Client: The target is the flagellar FliJ protein from Planctomycetia.

Target sequence: MPARFVFTLEPVLDMRRRDEERCLRQVAELERQRLQITERVGSVQRGAAGDRQRLTAAMSPGTVDMAVVRMQAVASQHAVLRLQRAAIELAGVMHRIEAARLALQRATAARKALEIMRQKQRVAWARQQAQRETLEHEDLAVMRFGREPR

Starting minibinder sequence: GMTEKQRQEHLAARFLLHAHDVLFGPSPEAVRKAKRLLRENEGYVLIPEVRALYDLTRRAADVVEAAA

Computed backbone of the complex, before any changes:
């Protein structure tokens, strides 16, 4: 009858694995938010560069189209507000990423600690099984052959 | 010659161009140009749309200068 290794803390190890997976998903979600904010900043900055070129061209004939100036001033004001809001959001997300990465690091360490314990127990169990099988083999050899003193 | 209205329109446009450089691509040169324009027009009443941007530009220029 083959013996098998049973790790009594396997349910705890399963819990630690699920905790680690949850932390990993949190980091990934926050990183996605950071990338979205960064792309939004880039888009605003590219739009602003194009707006500058259009304004310069509108002033080239020596007269000023005030409809363009008024429209551009409003657009620039909105772009600044969007950049300011994005900067605040980015700072917040970066802070949360730092915390989430630390939480992930702790969850990984907790899972690894139990996996090390499980491996140590499995090695000890295997050593005990080998010892038991050796004694059984020696007993069978003695019974089968009636080993002679020499 | 230019009328007072035309002078105000040209000033607003010049300010907007320099303000844009400070707000969206700050450099020491951009800040110097914008600060000169702000100083030369202290107390000047611009059209409402440009006036709102004036306040933002002044604050941005102060931040860049303080970091230098």
């Amino acid at each position: 009858m083959p013996a098998r290794f049973v790790f009594t803390l396997e349910p705890v190890l399963d819990m630690r694995r699920r905790d680690e997976e949850r932390c990993l998903r949190q980091v990934a979600e926050l990183e996605r938010q950071r990338l979205q904010i960064t792309e939004r900043v880039g888009s605003v900055q590219r739009g602003a560069a194009g707006d500058r070129q259009r304004l310069t061209a509108a002033m080239s004939p020596g007269t000023v189209d005030m409809a363009v100036v008024r429209m551009q001033a409003v657009a620039s004001q909105h772009a600044v507000l969007r950049l300011q809001r994005a900067a605040i959001e980015l700072a917040g997300v970066m802070h949360r990423i730092e915390a989430a990465r630390l939480a992930l690091q702790r969850a990984t360490a907790a899972r690894k600690a139990l996996e090390i314990m499980r491996q140590k127990q499995r090695v000890a169990w295997a050593r005990q099984q080998a010892q038991r099988e050796t004694l059984e083999h020696e007993d069978l050899a003695v019974m089968r052959f009636g080993r002679e003193p020499r | 010659g230019m009328t007072e209205k035309q002078r105000q329109e040209h000033l607003a446009a010049r300010f907007l161009l320099h303000a844009h450089d400070v707000l969206f691509g700050p450099s020491p040169e951009a800040v110097r140009k914008a600060k000169r324009l702000l100083r030369e027009n202290e107390g000047y009443v611009l059209i409402p749309e440009v006036r709102a941007l004036y306040d933002l530009t002044r604050r941005a220029a102060d931040v860049v200068e303080a970091a230098a």

Consultant: Every effect on binding here is a prediction drawn from structures that are themselves computed, not measured.

Client: Are Ala13Ser and Val50Phe in the binder likely to hurt the interaction?

Consultant: Yes, they likely hurt it badly, so neither is kept. Ala13 rests against target Met59 and Val64, while Val50 only grazes target Val69 and Ala73. The variant has no dependable pose. Serine may be too polar for that greasy patch, or phenylalanine too bulky for its spot.

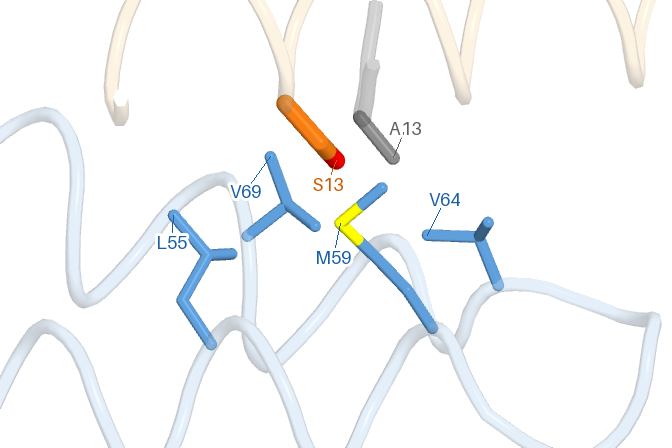
Ala13Ser beside target Met59 and Val64, with the old side chain gray, the new one orange and target residues blue. Here and below, any dashes link polar atoms that lie close in one sampled model; the text goes by what most predictions agree on, which may be fewer bonds.

Client: Do Glu9Asn and Leu53Lys strengthen binding?

Consultant: No, predicted binding gets much weaker, and the starting design remains the parent sequence. Glu9 lies against target Met66, and Leu53 against target Ser76 and Gln77. The variant cannot be placed reliably. Putting a positive charge where leucine sat, near target Arg70, is one possible cause.

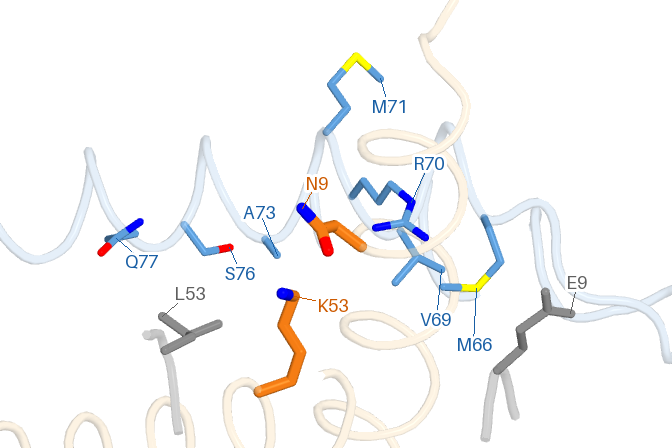
Leu53Lys and Glu9Asn, overlaid on the parent's pose near target Met66, Arg70, Ser76 and Gln77.

Client: Are Leu17Met, Phe24Ile and Gly43Asp an upgrade?

Consultant: Yes, a large predicted upgrade, and this becomes the parent sequence. Met17 keeps leucine's contacts with target Arg52 and Leu55, adds Thr56 and Met59, and forms a backbone hydrogen bond with Arg52. Phe24 reached from target Ala48 across to Val80 and Leu83, whereas Ile24 sits by target Ala48, Ala49 and Arg52. Asp43, in a loop, makes no lasting contact.

The pose shifts too: binder His20 leaves target Ala48 for Asp51 and a hydrogen bond to Ser76, and binder Leu56 gains target Ala73. Flexible methionine and a smaller residue 24 may let the helix seat better, but no change can be credited alone.

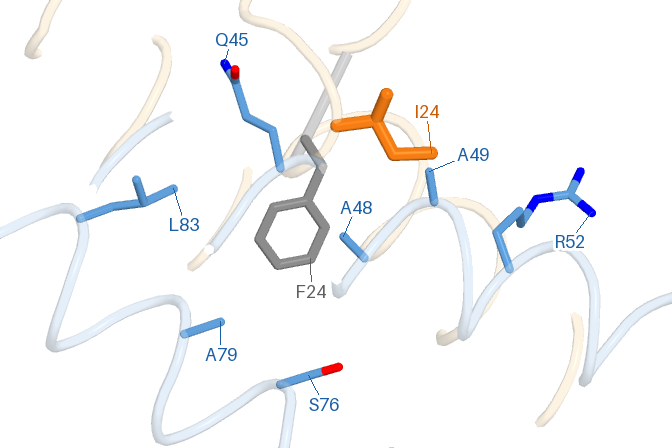
Phe24Ile among target Ala48, Ala49, Arg52 and Leu83.

Client: Suppose Leu23Glu and Ile24Ala were introduced. What would happen to binding?

Consultant: It would likely improve, so both join the parent sequence. Glu23 preserves leucine's contacts with target Val80 and Leu83 and adds a hydrogen bond to target Ser76, which binder His20 gives up. Ala24 loses target Arg52 but stays against Ala48 and Ala49. Glutamate plausibly suits this mixed surface, with a carbon stem for the nonpolar residues and a polar tip for the serine.

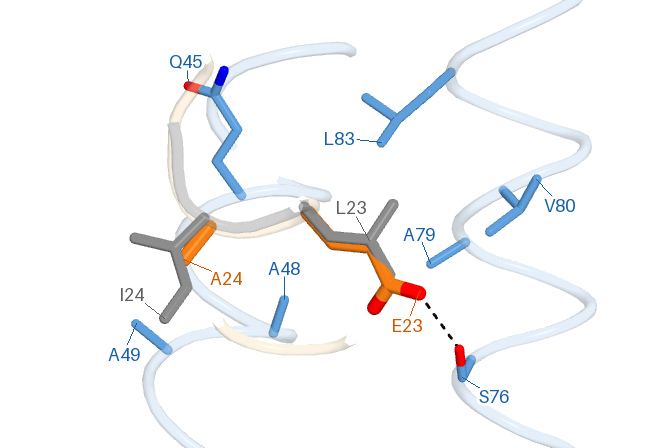
Leu23Glu and Ile24Ala with target Ala48, Ala49, Ser76, Val80 and Leu83.

Client: What do Met17Val, His20Tyr and Ala24Ser do to affinity?

Consultant: They lower predicted affinity sharply and are dropped. In the parent sequence, His20 lies against target Asp51 and Arg52 and hydrogen-bonds to Gln72. The variant finds no trustworthy pose. Tyrosine may crowd that site, valine lacks methionine's reach toward target Met59, and serine puts a hydroxyl beside the target's alanines.

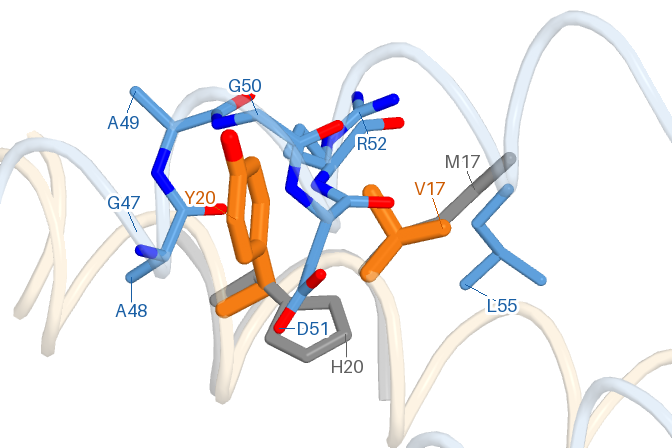
His20Tyr and Met17Val, overlaid on the parent's pose near target Asp51, Arg52 and Leu55.

Client: Could you tell me whether His10Tyr and Ala24Arg are likely to hurt?

Consultant: Yes, they likely do, and the parent sequence stands. Tyr10 keeps target Val64 and adds Met59, but lacks histidine's hydrogen bond to the backbone of target Gly62. Arg24 adds target Leu83, while binder Glu9 loses target Val64. The extra packing may not repay the lost hydrogen bond.

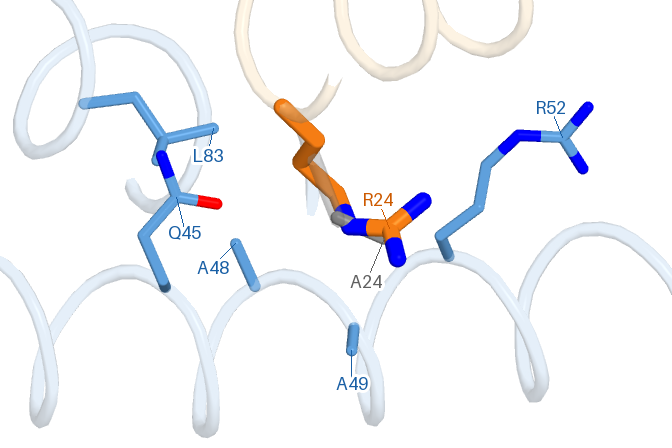
Ala24Arg near target Ala48, Ala49 and Leu83.

Client: Do Glu9Pro and Glu23Lys strengthen binding?

Consultant: No, modelled binding is far weaker, so both are discarded. The contacts hardly explain it: Pro9 still touches target Val64 and Met66, and Lys23 still hydrogen-bonds to target Ser76, while trading Val80 for Ala48 and Ala79. Proline may strain the binder's first helix, or the reversed charge may suit this arginine-rich target poorly.

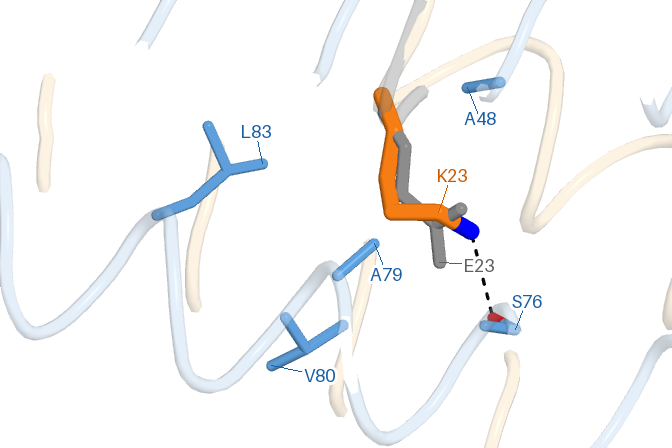
Glu23Lys with target Ala48, Ser76, Ala79, Val80 and Leu83.

Client: Would you call Ala13Thr with Ala19Ile an upgrade?

Consultant: No, a steep predicted downgrade, and neither is kept. Ala13 sits against target Met59 and Val64, and Ala19 just brushes target Ser76. No convincing pose emerges for the variant. Both replacements branch close to the backbone, so they take more room and favor a helix less than alanine does.

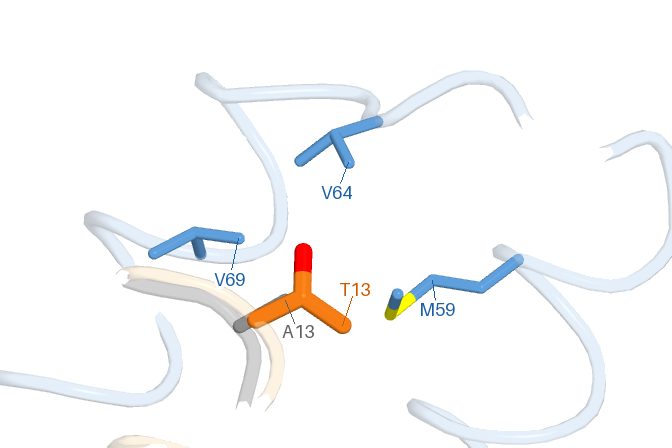
Ala13Thr, overlaid on the parent's pose beside target Met59, Val64 and Val69.

Client: Suppose we introduced Met17Leu and His20Phe. What then?

Consultant: Binding would probably weaken greatly, so the parent sequence stays. The variant's placement is too uncertain to read contacts from. Leucine at 17 was compatible with a pose in the starting design, which casts more suspicion on Phe20: its ring cannot replace histidine's hydrogen bond to target Gln72.

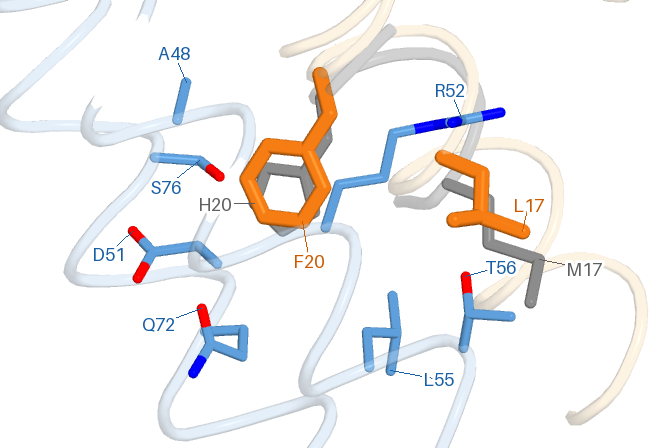
His20Phe and Met17Leu near target Asp51, Arg52, Leu55 and Gln72.

Client: What do His20Arg and Ala24Asn do to affinity?

Consultant: They lower it considerably in the predictions, and both are rejected. Arg20 forms a salt bridge with target Asp51 and touches Ala75 and Ser76, but abandons Arg52 and Gln72. Asn24 keeps only target Ala48, and binder Val63 loses target Val80. A new charge pair apparently cannot make up for the disturbed fit.

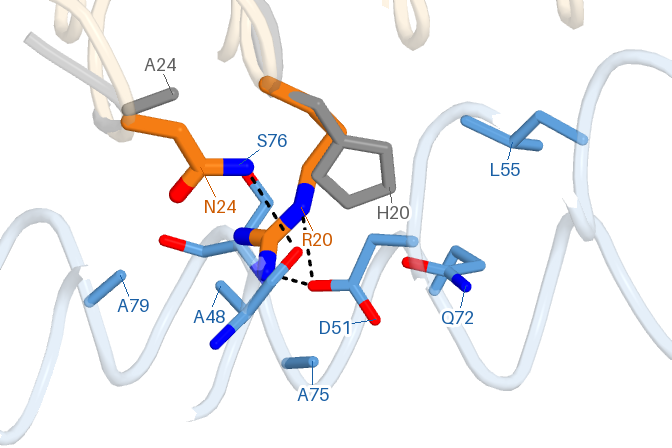
His20Arg and Ala24Asn with target Ala48, Asp51, Gln72, Ala75 and Ser76.

Client: Are Leu53Val and Leu56Phe likely to harm the interaction?

Consultant: Yes, they likely harm it, and neither carries forward. Leu53 only skims target Val69 and Ala73 in this parent sequence, and valine loses even that. Phe56 keeps target Ser76 and Gln77 but swaps Ala73 for Val80, which binder Arg59 stops touching. Despite new contacts from binder Gln6 and His10 around target Gly62, the third helix may fit less well.

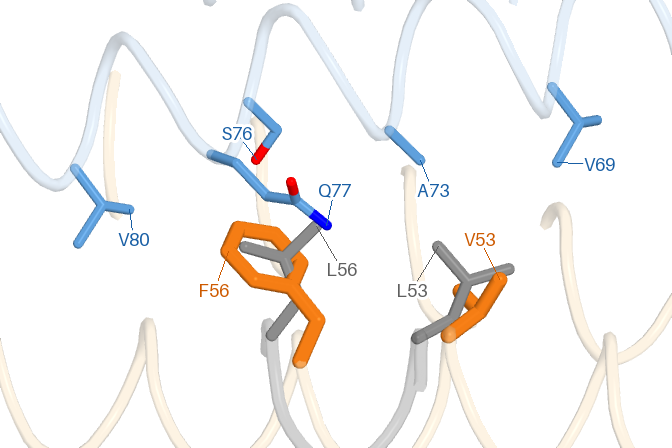
Leu56Phe and Leu53Val facing target Val69, Ala73, Ser76, Gln77 and Val80.

Client: Do Glu49Ser, Leu56Phe and Arg59Asp strengthen binding?

Consultant: No, computed binding falls steeply, leaving the parent sequence in place. Ser49 loses the salt bridge to target Arg70, and Asp59 loses target Val80. The pose shifts, taking Phe56 from target Ala73 and Ser76 toward Val80, Leu81 and Gln84. Binder Glu9 now pairs with target Arg70 but leaves Val64 and Met66. Glu49 may therefore help hold the helices in register.

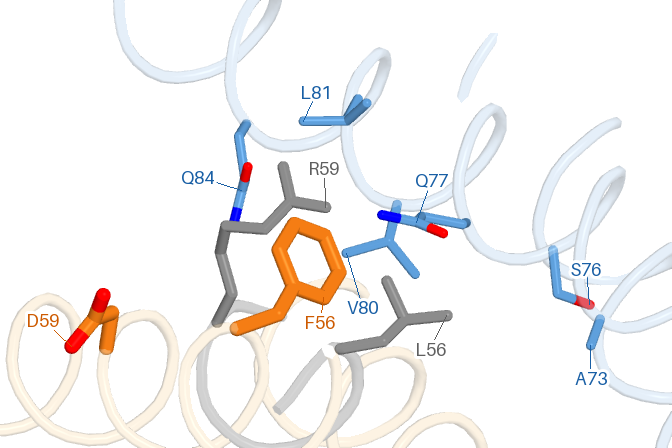
Leu56Phe and Arg59Asp near target Gln77, Val80, Leu81 and Gln84.

Client: Is the combination of His20Phe, Glu23Asn and Leu56Tyr an upgrade?

Consultant: No, a severe predicted downgrade, so it is set aside. The variant has no reliable pose. Phenylalanine again removes the hydrogen-bonding partner for target Gln72, asparagine may be too short to span target Ser76, Val80 and Leu83, and tyrosine adds bulk where leucine met target Ala73.

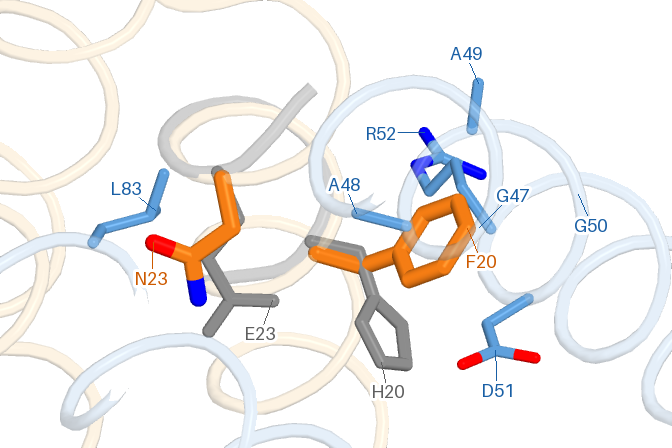
His20Phe and Glu23Asn, overlaid on the parent's pose near target Asp51, Arg52 and Leu83.

Client: Suppose Glu9Trp, Ala13Leu and Asp21Trp went in. How would binding respond?

Consultant: It would probably weaken drastically, and none is retained. No credible pose appears. Trp9 and Leu13 both add bulk beside target Val64, where there may be little room, and Trp21 cannot form aspartate's salt bridge with target Arg52.

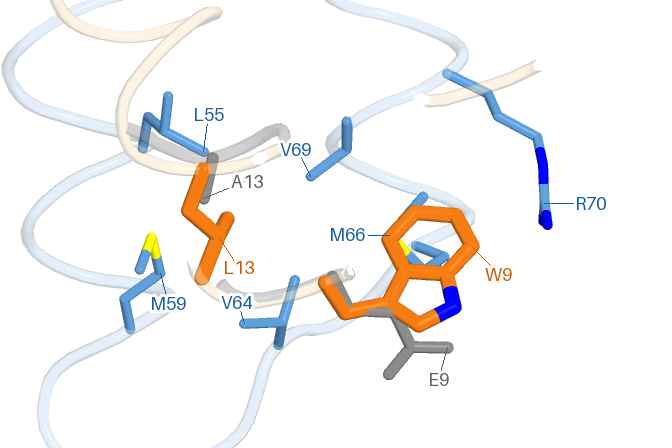
Ala13Leu and Glu9Trp, overlaid on the parent's pose near target Met59, Val64 and Met66.

Client: What do Met17His, His20Gln and Leu56Glu do to affinity?

Consultant: They cut predicted affinity heavily, so the parent sequence holds. His17 has no stable contact, Gln20 merely grazes target Gln45, and Glu56 lies against target Met94, far from leucine's site. The binder seems displaced, perhaps because two nonpolar contact residues turn polar at once.

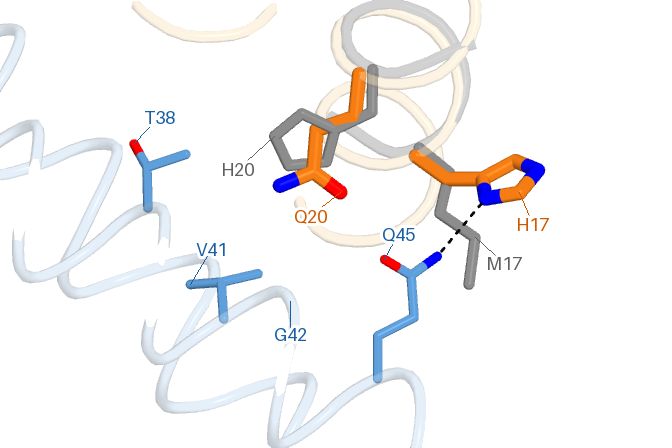
His20Gln and Met17His, with the old binder overlaid on the new pose near target Val41 and Gln45.

Client: Are Met17Gln, Ala24Met and Glu49Gln likely to hurt?

Consultant: Yes, likely a great deal, and they are not kept. None of the new residues holds a contact, and binder Glu9, His10 and Asp21 lose contacts too. Glutamine resembles the residues it replaces in size, but lacks methionine's nonpolar tip for target Leu55 and Met59 and glutamate's charge for target Arg70, which may explain the loss.

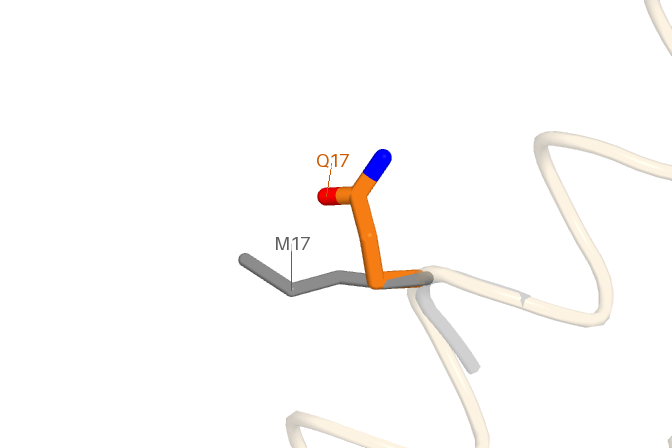
Met17Gln, with the old binder overlaid on the new pose and no target residue close enough to draw.

Client: Do His10Leu and Asp21Ser strengthen binding?

Consultant: No, expected binding is much weaker, and both are dropped. The variant cannot be positioned with confidence. Leucine's side chain cannot hydrogen-bond to target Gly62, and serine cannot form a salt bridge with target Arg52, so the first helix presumably loses polar anchors at separate points.

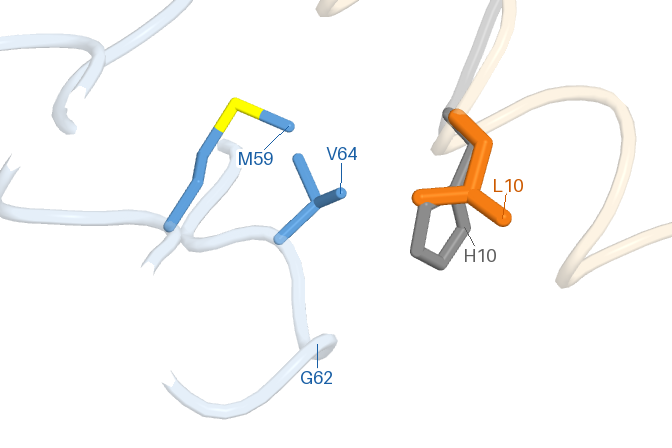
His10Leu, overlaid on the parent's pose beside target Met59, Gly62 and Val64.

Client: Which design comes out best overall?

Consultant: The one carrying Leu17Met, Leu23Glu, Phe24Ala and Gly43Asp. It is predicted to bind far better than the starting design, with a confidently modelled interface.

Final sequence: GMTEKQRQEHLAARFLMHAHDVEAGPSPEAVRKAKRLLRENEDYVLIPEVRALYDLTRRAADVVEAAA

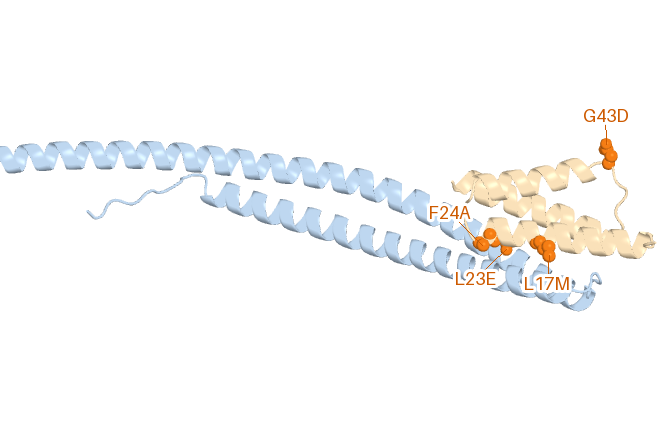
The whole final complex, with the target pale blue, the binder pale orange and side chains that differ from the start as orange spheres.

Client: So what does this target want from a binder?

Consultant: The predictions favor a first helix that mixes close nonpolar packing with well-placed polar groups, though changes always came in combination, so individual preferences are inferences. Binder Ala13, Leu16 and Met17 cover the nonpolar patch of target Leu55, Met59, Val64 and Val69, with Glu9 against target Met66. Small side chains look best at 13 and at 24, which faces target Ala48 and Ala49.

The favored polar anchors are binder His10 to the target's Gly62 backbone, His20 to target Gln72, Asp21 to target Arg52 and Glu23 to target Ser76. On the binder's third helix, Glu49 pairs with target Arg70, Leu56 lies on target Ala73, Ser76 and Gln77, and Arg59 and Val63 cover target Val80.

The predictions argue against enlarging Ala13, replacing His20 even with another ring, putting a polar residue at 17 or an aromatic one at 56, and removing the acidic partners of the target's arginines. They also warn against trading an established hydrogen bond for extra packing or a new salt bridge.